Mutating a nanobody against a Nitrobacteraceae phage tail assembly protein

The target, a phage tail assembly protein from Nitrobacteraceae (possibly a single domain of it): MTGPVMEVQLTQPVNIDGVAYDKLAVASLDAIARFNTAGPERVLLSMSRVFGVPRRVIRHLTNEDTQRAGDLIVQFLNDAARASRQFEI

The starting nanobody: QVQLQESGGGLVQTGGSLRLSCKASGRGYTIGIMAWSRQAPGKQREFVASISMERDTTYYSGSVKGRFTVSRDNAKETVYLQMNDLKPEDSAVYYCAAFATRRVGGELQLSLYWGRGTQVTVSS

This is the structural model for those sequences.
């Protein structure tokens, strides 16, 4: 059984400084764990860190692609918080 | 706190295979996801694979999909990373990670814990 790739394929690719971005791939688990929702600037910076792309890439996403990227992060955090068992020693 | 202990690293030739293990232990925590990341010299630590402890949902980085398989054995509190068709660029210290929650003062807190890492070296 194979699982999905930790990526979001962009419906509207972004071109920043001659570099084309057609997908966002999760790069940092630490960034997911430290995701900061305290205001739009913090959210933008957190997403930039999670996906390892410049902030301008995040700023230029369509609303749809931003939502899809956010949904991936939310899904991961929800799975992280809904454990089925507790370790005991 | 959660303790993670990796094992199974070593030296292997290009095209070879290795299986890494990570055993989790601790009290008062619930682990929702266990994951693998790796760090090569001079590079940032990068995501490799993860698995939900509640479900068999798995995720992979694009660079390892099709070659690596993450799995779990909840009875042994252990996750595995089967690494096949290894390449020199897979050489790194591989770290086990756990996203775990605990209730503190009536509040649920999520934390990420890391193991000490195990070296994987793939020779030409």

The site combined the target's N-terminal loop with a helical surface. The nanobody's Tyr60 formed backbone hydrogen bonds with target Pro4 and Met6, while its Phe47, Tyr59 and Lys65 lay against the same loop. Nanobody Ile33, Ser50 and Phe99 gathered around target Phe76, and its Leu112 and Trp114 covered target Leu29 and Asp30.

Numbering runs sequentially along each chain, without an antibody scheme. Each mutant was made from the best nanobody so far, the incumbent, and compared with it. All structures and outcomes here came from computational prediction, and real binding may differ.

With Gly28Thr/Thr30Tyr/Leu112His, predicted binding was greatly reduced. Neither CDR1 position had a stable contact beforehand, whereas Leu112 in CDR3 lay against target Leu29, Asp30 and Ala33. A polar ring on that largely nonpolar patch was a plausible cause, but the mutant could not be placed reliably on the target.

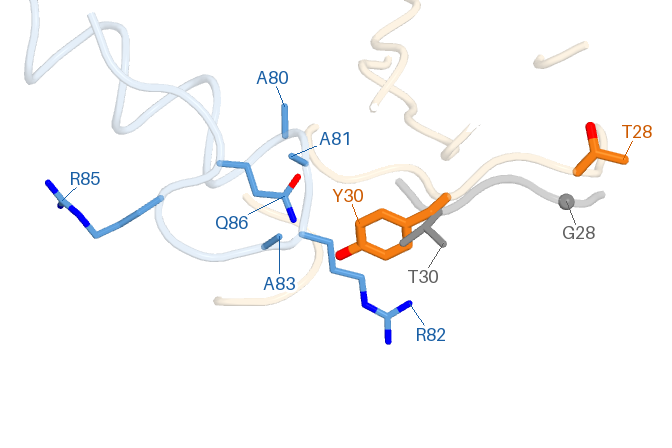
Thr30Tyr and Gly28Thr near target Arg82, Ala83 and Gln86, with old side chains gray, new ones orange and target residues blue. In every panel, a dashed line is a polar contact in that particular model; some don't hold up in repeat predictions, and the text doesn't count them.

Gly32Arg/Glu54Gly also sharply reduced predicted binding and gave no dependable complex. Gly32 in CDR1 had grazed target Asp79 and Ala80, and Glu54 in CDR2 had just reached target Arg82. Arginine might seem a natural partner for the aspartate, but there was possibly too little room for it.

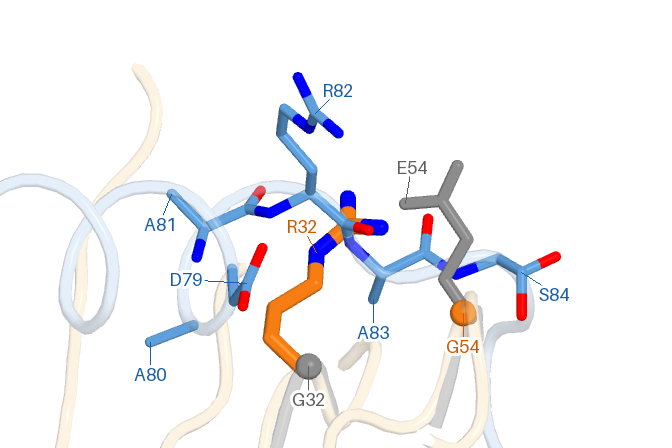
Gly32Arg and Glu54Gly, overlaid on the incumbent's pose, beside target Asp79 through Ser84.

Predicted binding was reduced for Thr30Ile/Leu112Arg. Ile30 picked up target Arg82. Arg112 formed a salt bridge with target Asp30 and still met Ala33, but it gave up target Leu29 and came near the like charge of target Arg34. Nanobody Phe99 also lost target Ile32. The salt bridge apparently did not repay the repulsion and lost hydrophobic packing.

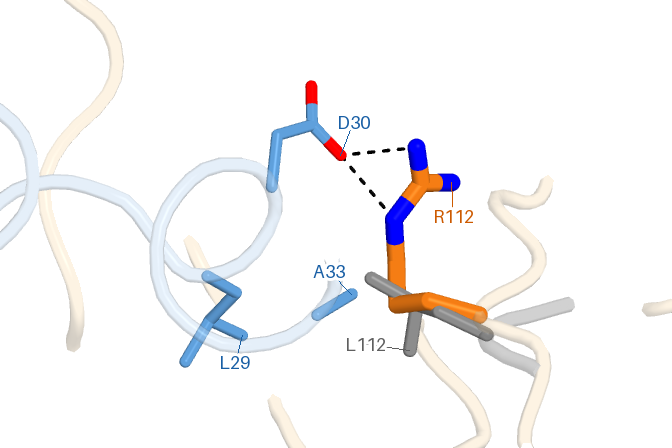
Leu112Arg with target Leu29, Asp30 and Ala33.

Gly32Val/Ser50Glu/Phe99Leu brought a large reduction in predicted binding, with no reliable placement. Ser50 had rested on target Phe76, and Phe99 had spanned target Leu29, Ile32, Ala33, Phe76 and Ala80. Any of the mutations could have hurt, by crowding the helix, burying a charge or shrinking a central hydrophobic side chain.

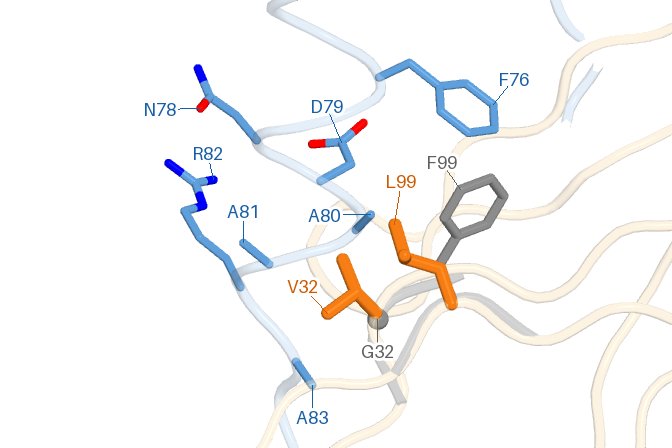
Phe99Leu and Gly32Val, superimposed on the incumbent's pose, with target Phe76, Asp79 and Ala80.

For Tyr59Glu/Phe99Leu, predicted binding was again greatly reduced and the arrangement uncertain. Tyr59 had covered target Pro4 and Met6 and hydrogen bonded to target Gln75, and glutamate would be a poor match for those nonpolar loop residues. Phe99Leu was a suspect too, though it was not tested alone.

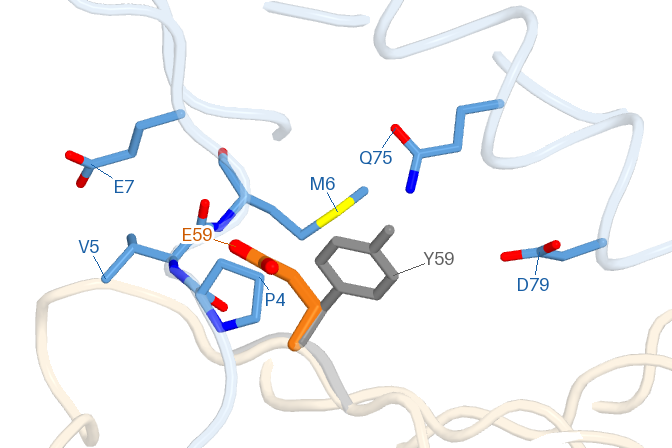
Tyr59Glu, placed in the incumbent's pose, near target Pro4, Met6 and Gln75.

Gly105Pro/Leu110Ile improved predicted binding and became the incumbent. Leu110 had touched target Ala80, and the branched isoleucine covered Ala81 as well, which nanobody Thr101 relinquished. Pro105 made no lasting contact but may have stiffened CDR3. Elsewhere, nanobody Val2 and the backbones of Gly28 and Tyr29 engaged the target's terminal Ile89, while Phe99 lost target Ile32. Neither mutation could be credited separately.

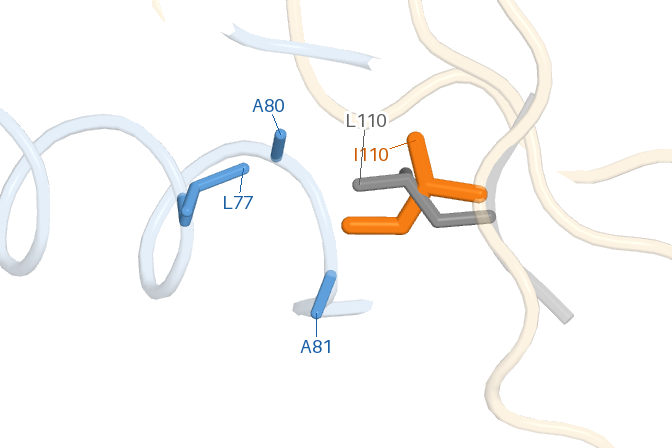
Leu110Ile beside target Leu77, Ala80 and Ala81.

Ile31Val/Glu54Tyr left predicted binding essentially unchanged, so the incumbent stayed. Where Glu54 had met only target Arg82, tyrosine also reached target Ser84 and hydrogen bonded to Asp79. The shorter Val31 kept its hold on target Phe87 but lost Ile89, so gain and loss may have cancelled.

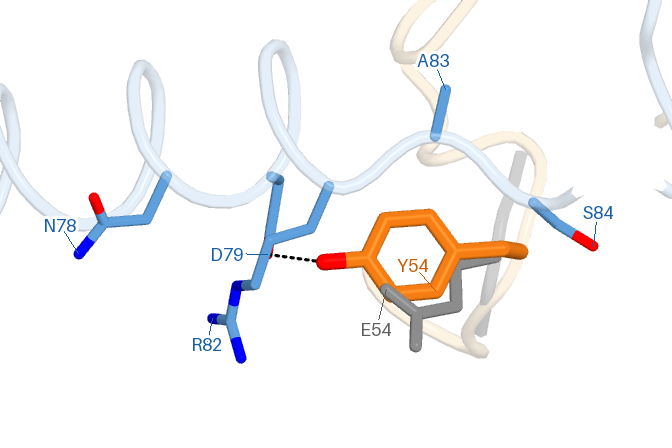
Glu54Tyr with target Asp79, Arg82 and Ser84.

After Thr58Ala/Arg102Thr, predicted binding was about the same, and the pair was not kept. Position 58 only skimmed the target's N-terminal loop with either side chain, and position 102 had no steady partner. Nanobody Thr30 and Ile31 gained contact with target Arg82 as the contacts of nanobody Val2, Gly28 and Tyr29 with target Ile89 disappeared.

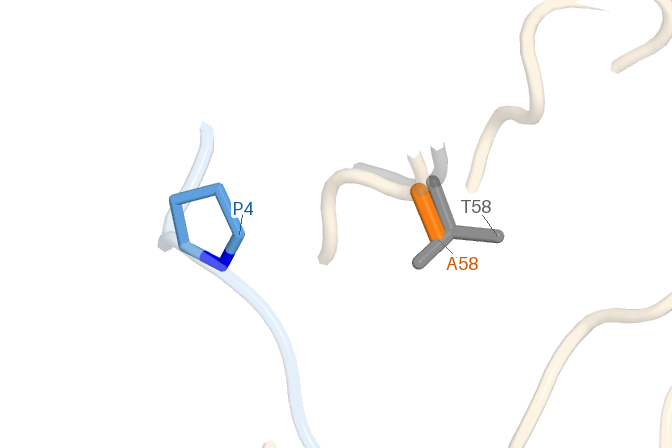
Thr58Ala next to target Pro4.

Gly32Ser/Glu54Tyr reduced predicted binding severely. Ser32 hydrogen bonded to the backbone of target Ala80, Tyr54 now lay on target Ala83 and Phe87, and the contacts of nanobody Val2, Gly28 and Tyr29 with target Ile89 were lost. Since Glu54Tyr had been tolerated alongside Ile31Val, suspicion fell on position 32, where even a small side chain may have shifted the helix.

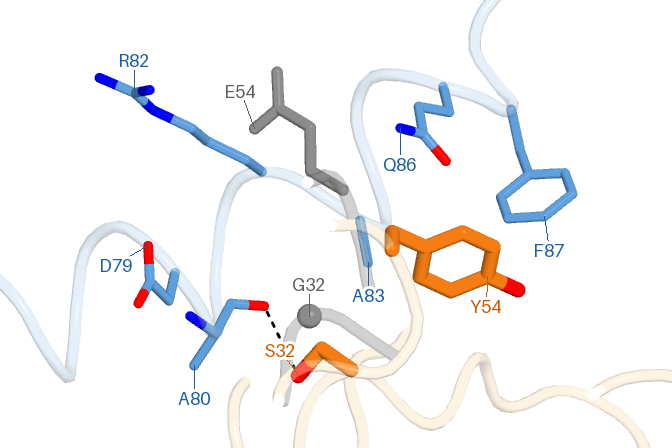
Glu54Tyr and Gly32Ser among target Ala80, Ala83 and Phe87.

With Thr30Gly/Thr58Ala/Leu108Pro, predicted binding improved, and all three were carried forward. Gly30 gave up the threonine's packing against target Ala83 and Ser84, while Ala58 and Pro108 made only glancing contacts. Nanobody Phe47 gained a backbone hydrogen bond with target Ala27, but hydrogen bonds to target Phe87 and Gln75 vanished. These contacts did not explain the gain, which may have involved loop shape.

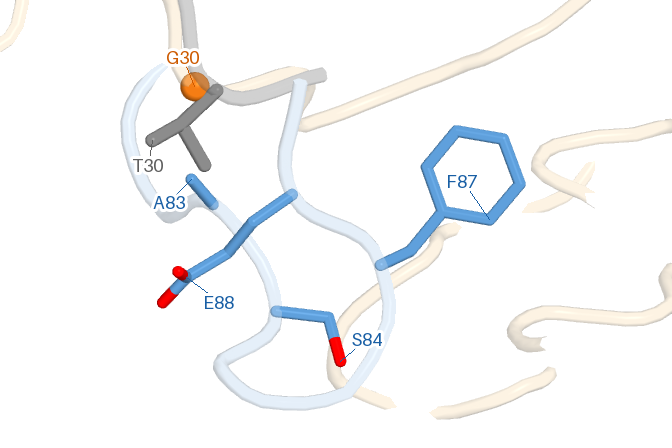
Thr30Gly near target Ala83, Ser84 and Phe87.

Ile31Val/Glu54Tyr, tried on this new background, improved predicted binding and took over as incumbent. Val31 let go of target Phe87 and Ile89, while Tyr54 settled on target Arg82 and Ala83, which the glutamate had only brushed. Nanobody Ser50 regained target Phe76, and nanobody Ile51 and Ala58 met target Met1. The same pair had been neutral earlier, so its value evidently depended on the surrounding residues.

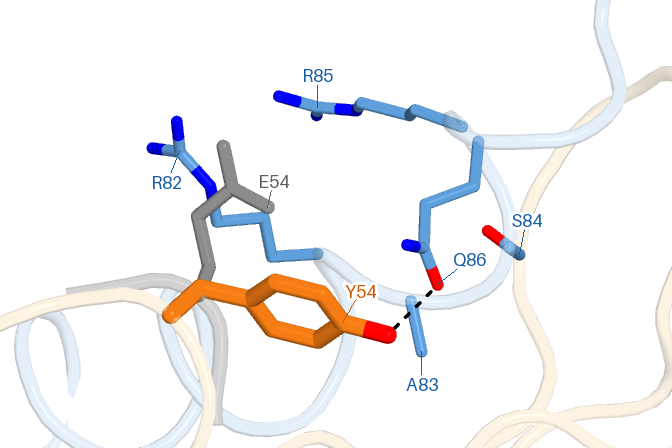
Glu54Tyr alongside target Arg82, Ala83 and Ser84.

Predicted binding was greatly reduced by Gly32Ile/Ile51Trp/Tyr54Glu, and no trustworthy complex emerged. The mutant removed the tyrosine ring from target Arg82 and Ala83, put a much larger residue where Ile51 had met target Met1, and again added bulk at position 32. Each could have contributed.

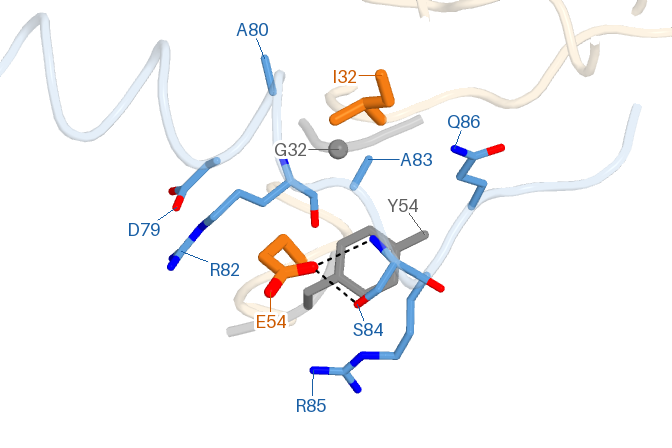
Tyr54Glu and Gly32Ile with target Asp79, Ala80, Arg82 and Ala83.

Tyr59Thr/Leu112Phe strongly reduced predicted binding as well, leaving the binding mode unresolved. Tyr59 had been lying across target Pro4, Met6 and Leu72, and Leu112 across target Leu29, Asp30 and Ala33. Threonine offered less surface, and phenylalanine, although hydrophobic, may have been the wrong shape for the leucine's place.

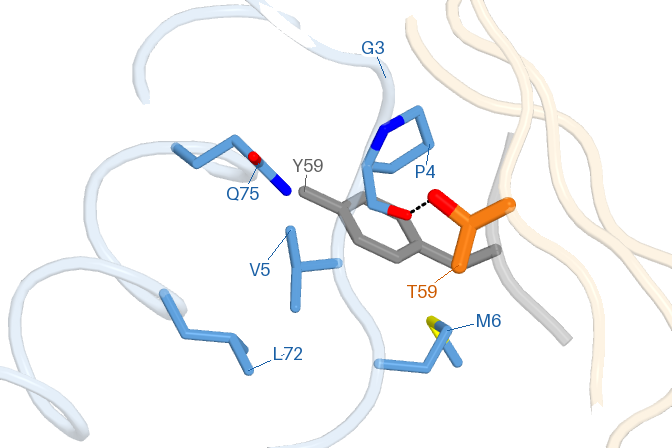
Tyr59Thr near target Pro4, Met6 and Leu72.

For Ala58Ser/Thr101Ser, the reduction in predicted binding was large. Ser101 lost only faint contacts with the helix. Ser58, however, no longer held target Met1, and nanobody Ile51, Tyr60 and Thr69 lost that residue too. This suggested that alanine's methyl group suited the methionine better than a hydroxyl-bearing side chain did.

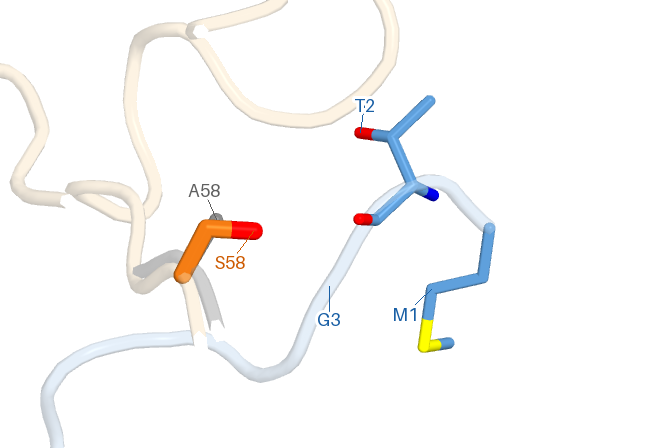
Ala58Ser beside target Met1, Thr2 and Gly3.

Tyr54Ser/Thr101Gln reduced predicted binding. Ser54 and Gln101 hydrogen bonded to the target backbone at Arg82 and Ala81 respectively, and nanobody Arg103 gained a salt bridge with target Glu88. Meanwhile CDR2 lost packing against target Phe76 and Met1, which the added polar contacts seemingly could not replace.

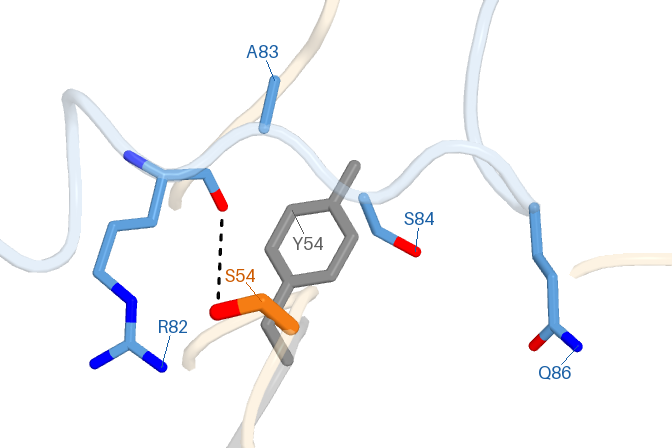
Tyr54Ser with target Arg82, Ala83 and Ser84.

With Val31Pro/Gly32Leu/Ile110Lys, predicted binding was heavily reduced and the nanobody had no convincing position. Ile110 had occupied a nonpolar patch of target Leu77, Ala80 and Ala81, an unlikely home for a charge. The proline could also have distorted CDR1, and Gly32 had once more been replaced.

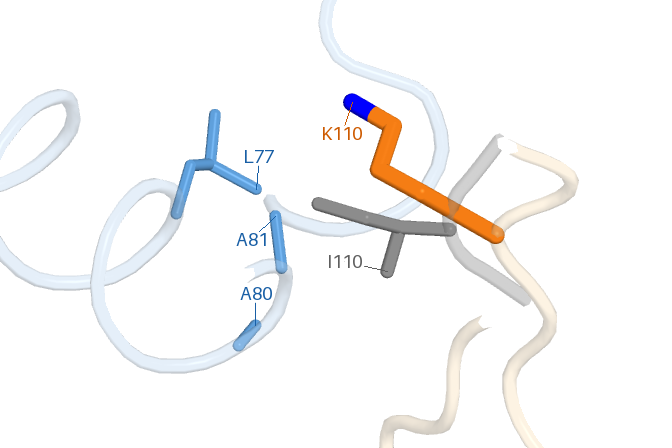
Ile110Lys, overlaid on the incumbent's pose, against target Leu77, Ala80 and Ala81.

Tyr54Asn/Gln109Lys/Ile110Leu led to reduced predicted binding. Leu110 kept target Ala80 but lost Leu77 and Ala81, consistent with isoleucine fitting better there. Asn54 touched target Arg82 and Ser84, and Lys109 found no stable partner. CDR1 gained backbone hydrogen bonds to the target's C-terminal end, but CDR2 lost contacts with target Phe76, Met1 and Leu72, which probably mattered more.

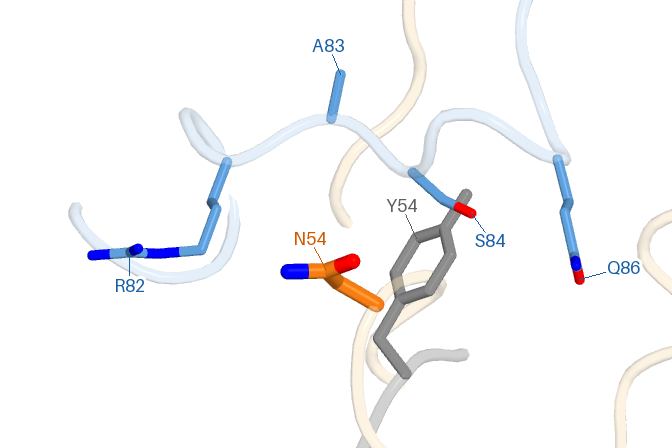
Tyr54Asn near target Arg82, Ala83 and Ser84.

Predicted binding was much reduced in Gly30Glu/Val104Ser. Position 104 had no steady contact before or after. Glu30 reached target Arg82 without forming a salt bridge, and CDR2 again lost packing on target Met1 and Leu72. Replacing the glycine may have altered how the nanobody sat, though the local contacts did not account for so large an effect.

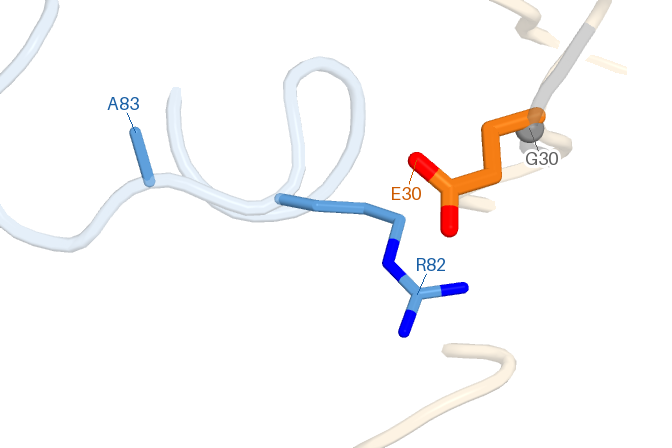
Gly30Glu next to target Arg82 and Ala83.

Tyr59Gly/Phe99Tyr left predicted binding roughly unchanged and was not adopted. Tyr99 preserved the ring's contacts with target Leu29, Ala33, Phe76 and Ala80 and added a hydrogen bond to the Leu29 backbone. Gly59 hardly reached target Pro4 and Met6. The ring at position 59 was therefore dispensable in this setting, although Tyr99 may have compensated for its loss.

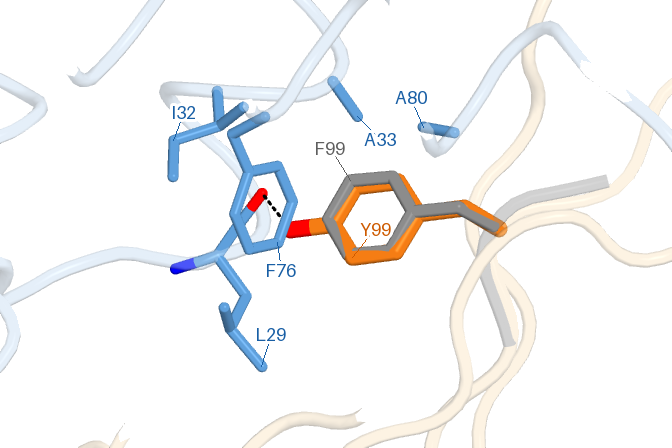
Phe99Tyr among target Leu29, Ala33, Phe76 and Ala80.

The best design overall carried Thr30Gly/Ile31Val/Glu54Tyr/Thr58Ala/Gly105Pro/Leu108Pro/Leu110Ile. Its predicted binding was greatly improved over the start, and its interface was modelled with confidence.

Its sequence: QVQLQESGGGLVQTGGSLRLSCKASGRGYGVGIMAWSRQAPGKQREFVASISMYRDTAYYSGSVKGRFTVSRDNAKETVYLQMNDLKPEDSAVYYCAAFATRRVPGEPQISLYWGRGTQVTVSS

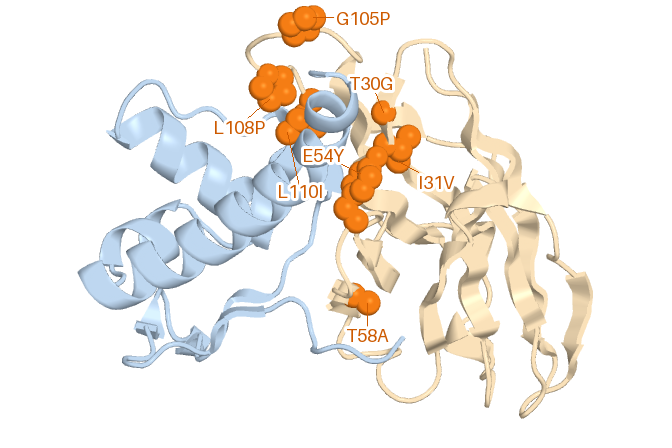
The whole final complex, with the target pale blue, the nanobody pale orange and side chains that differ from the start as orange spheres.

On the target's helices, the predictions favored a closely fitted hydrophobic surface. That meant an aromatic ring at nanobody position 99 between target Leu29 and Phe76, leucine at 112 against target Leu29 and Ala33, and isoleucine at 110 over target Leu77, Ala80 and Ala81. Tyrosine at 54 suited target Arg82 and Ala83 in the later background. Nanobody Ile33, Phe47 and Trp114 completed this surface, and its Arg55 formed a salt bridge with target Asp79, though none of those four was varied.

At the target's N-terminal loop, the favored design kept the backbone pairing of nanobody Tyr60 and held target Met1 with nonpolar Ile51 and a small Ala58. The predictions also favored glycine at nanobody position 32, since every mutant that replaced it fared far worse. They disfavored mutants with a charge at 50, 110 or 112, leucine at 99 or a ring at 112, and those that traded packing on target Met1 and Phe76 for peripheral polar contacts. Because mutations always came in groups, each of these single-position preferences remains an inference.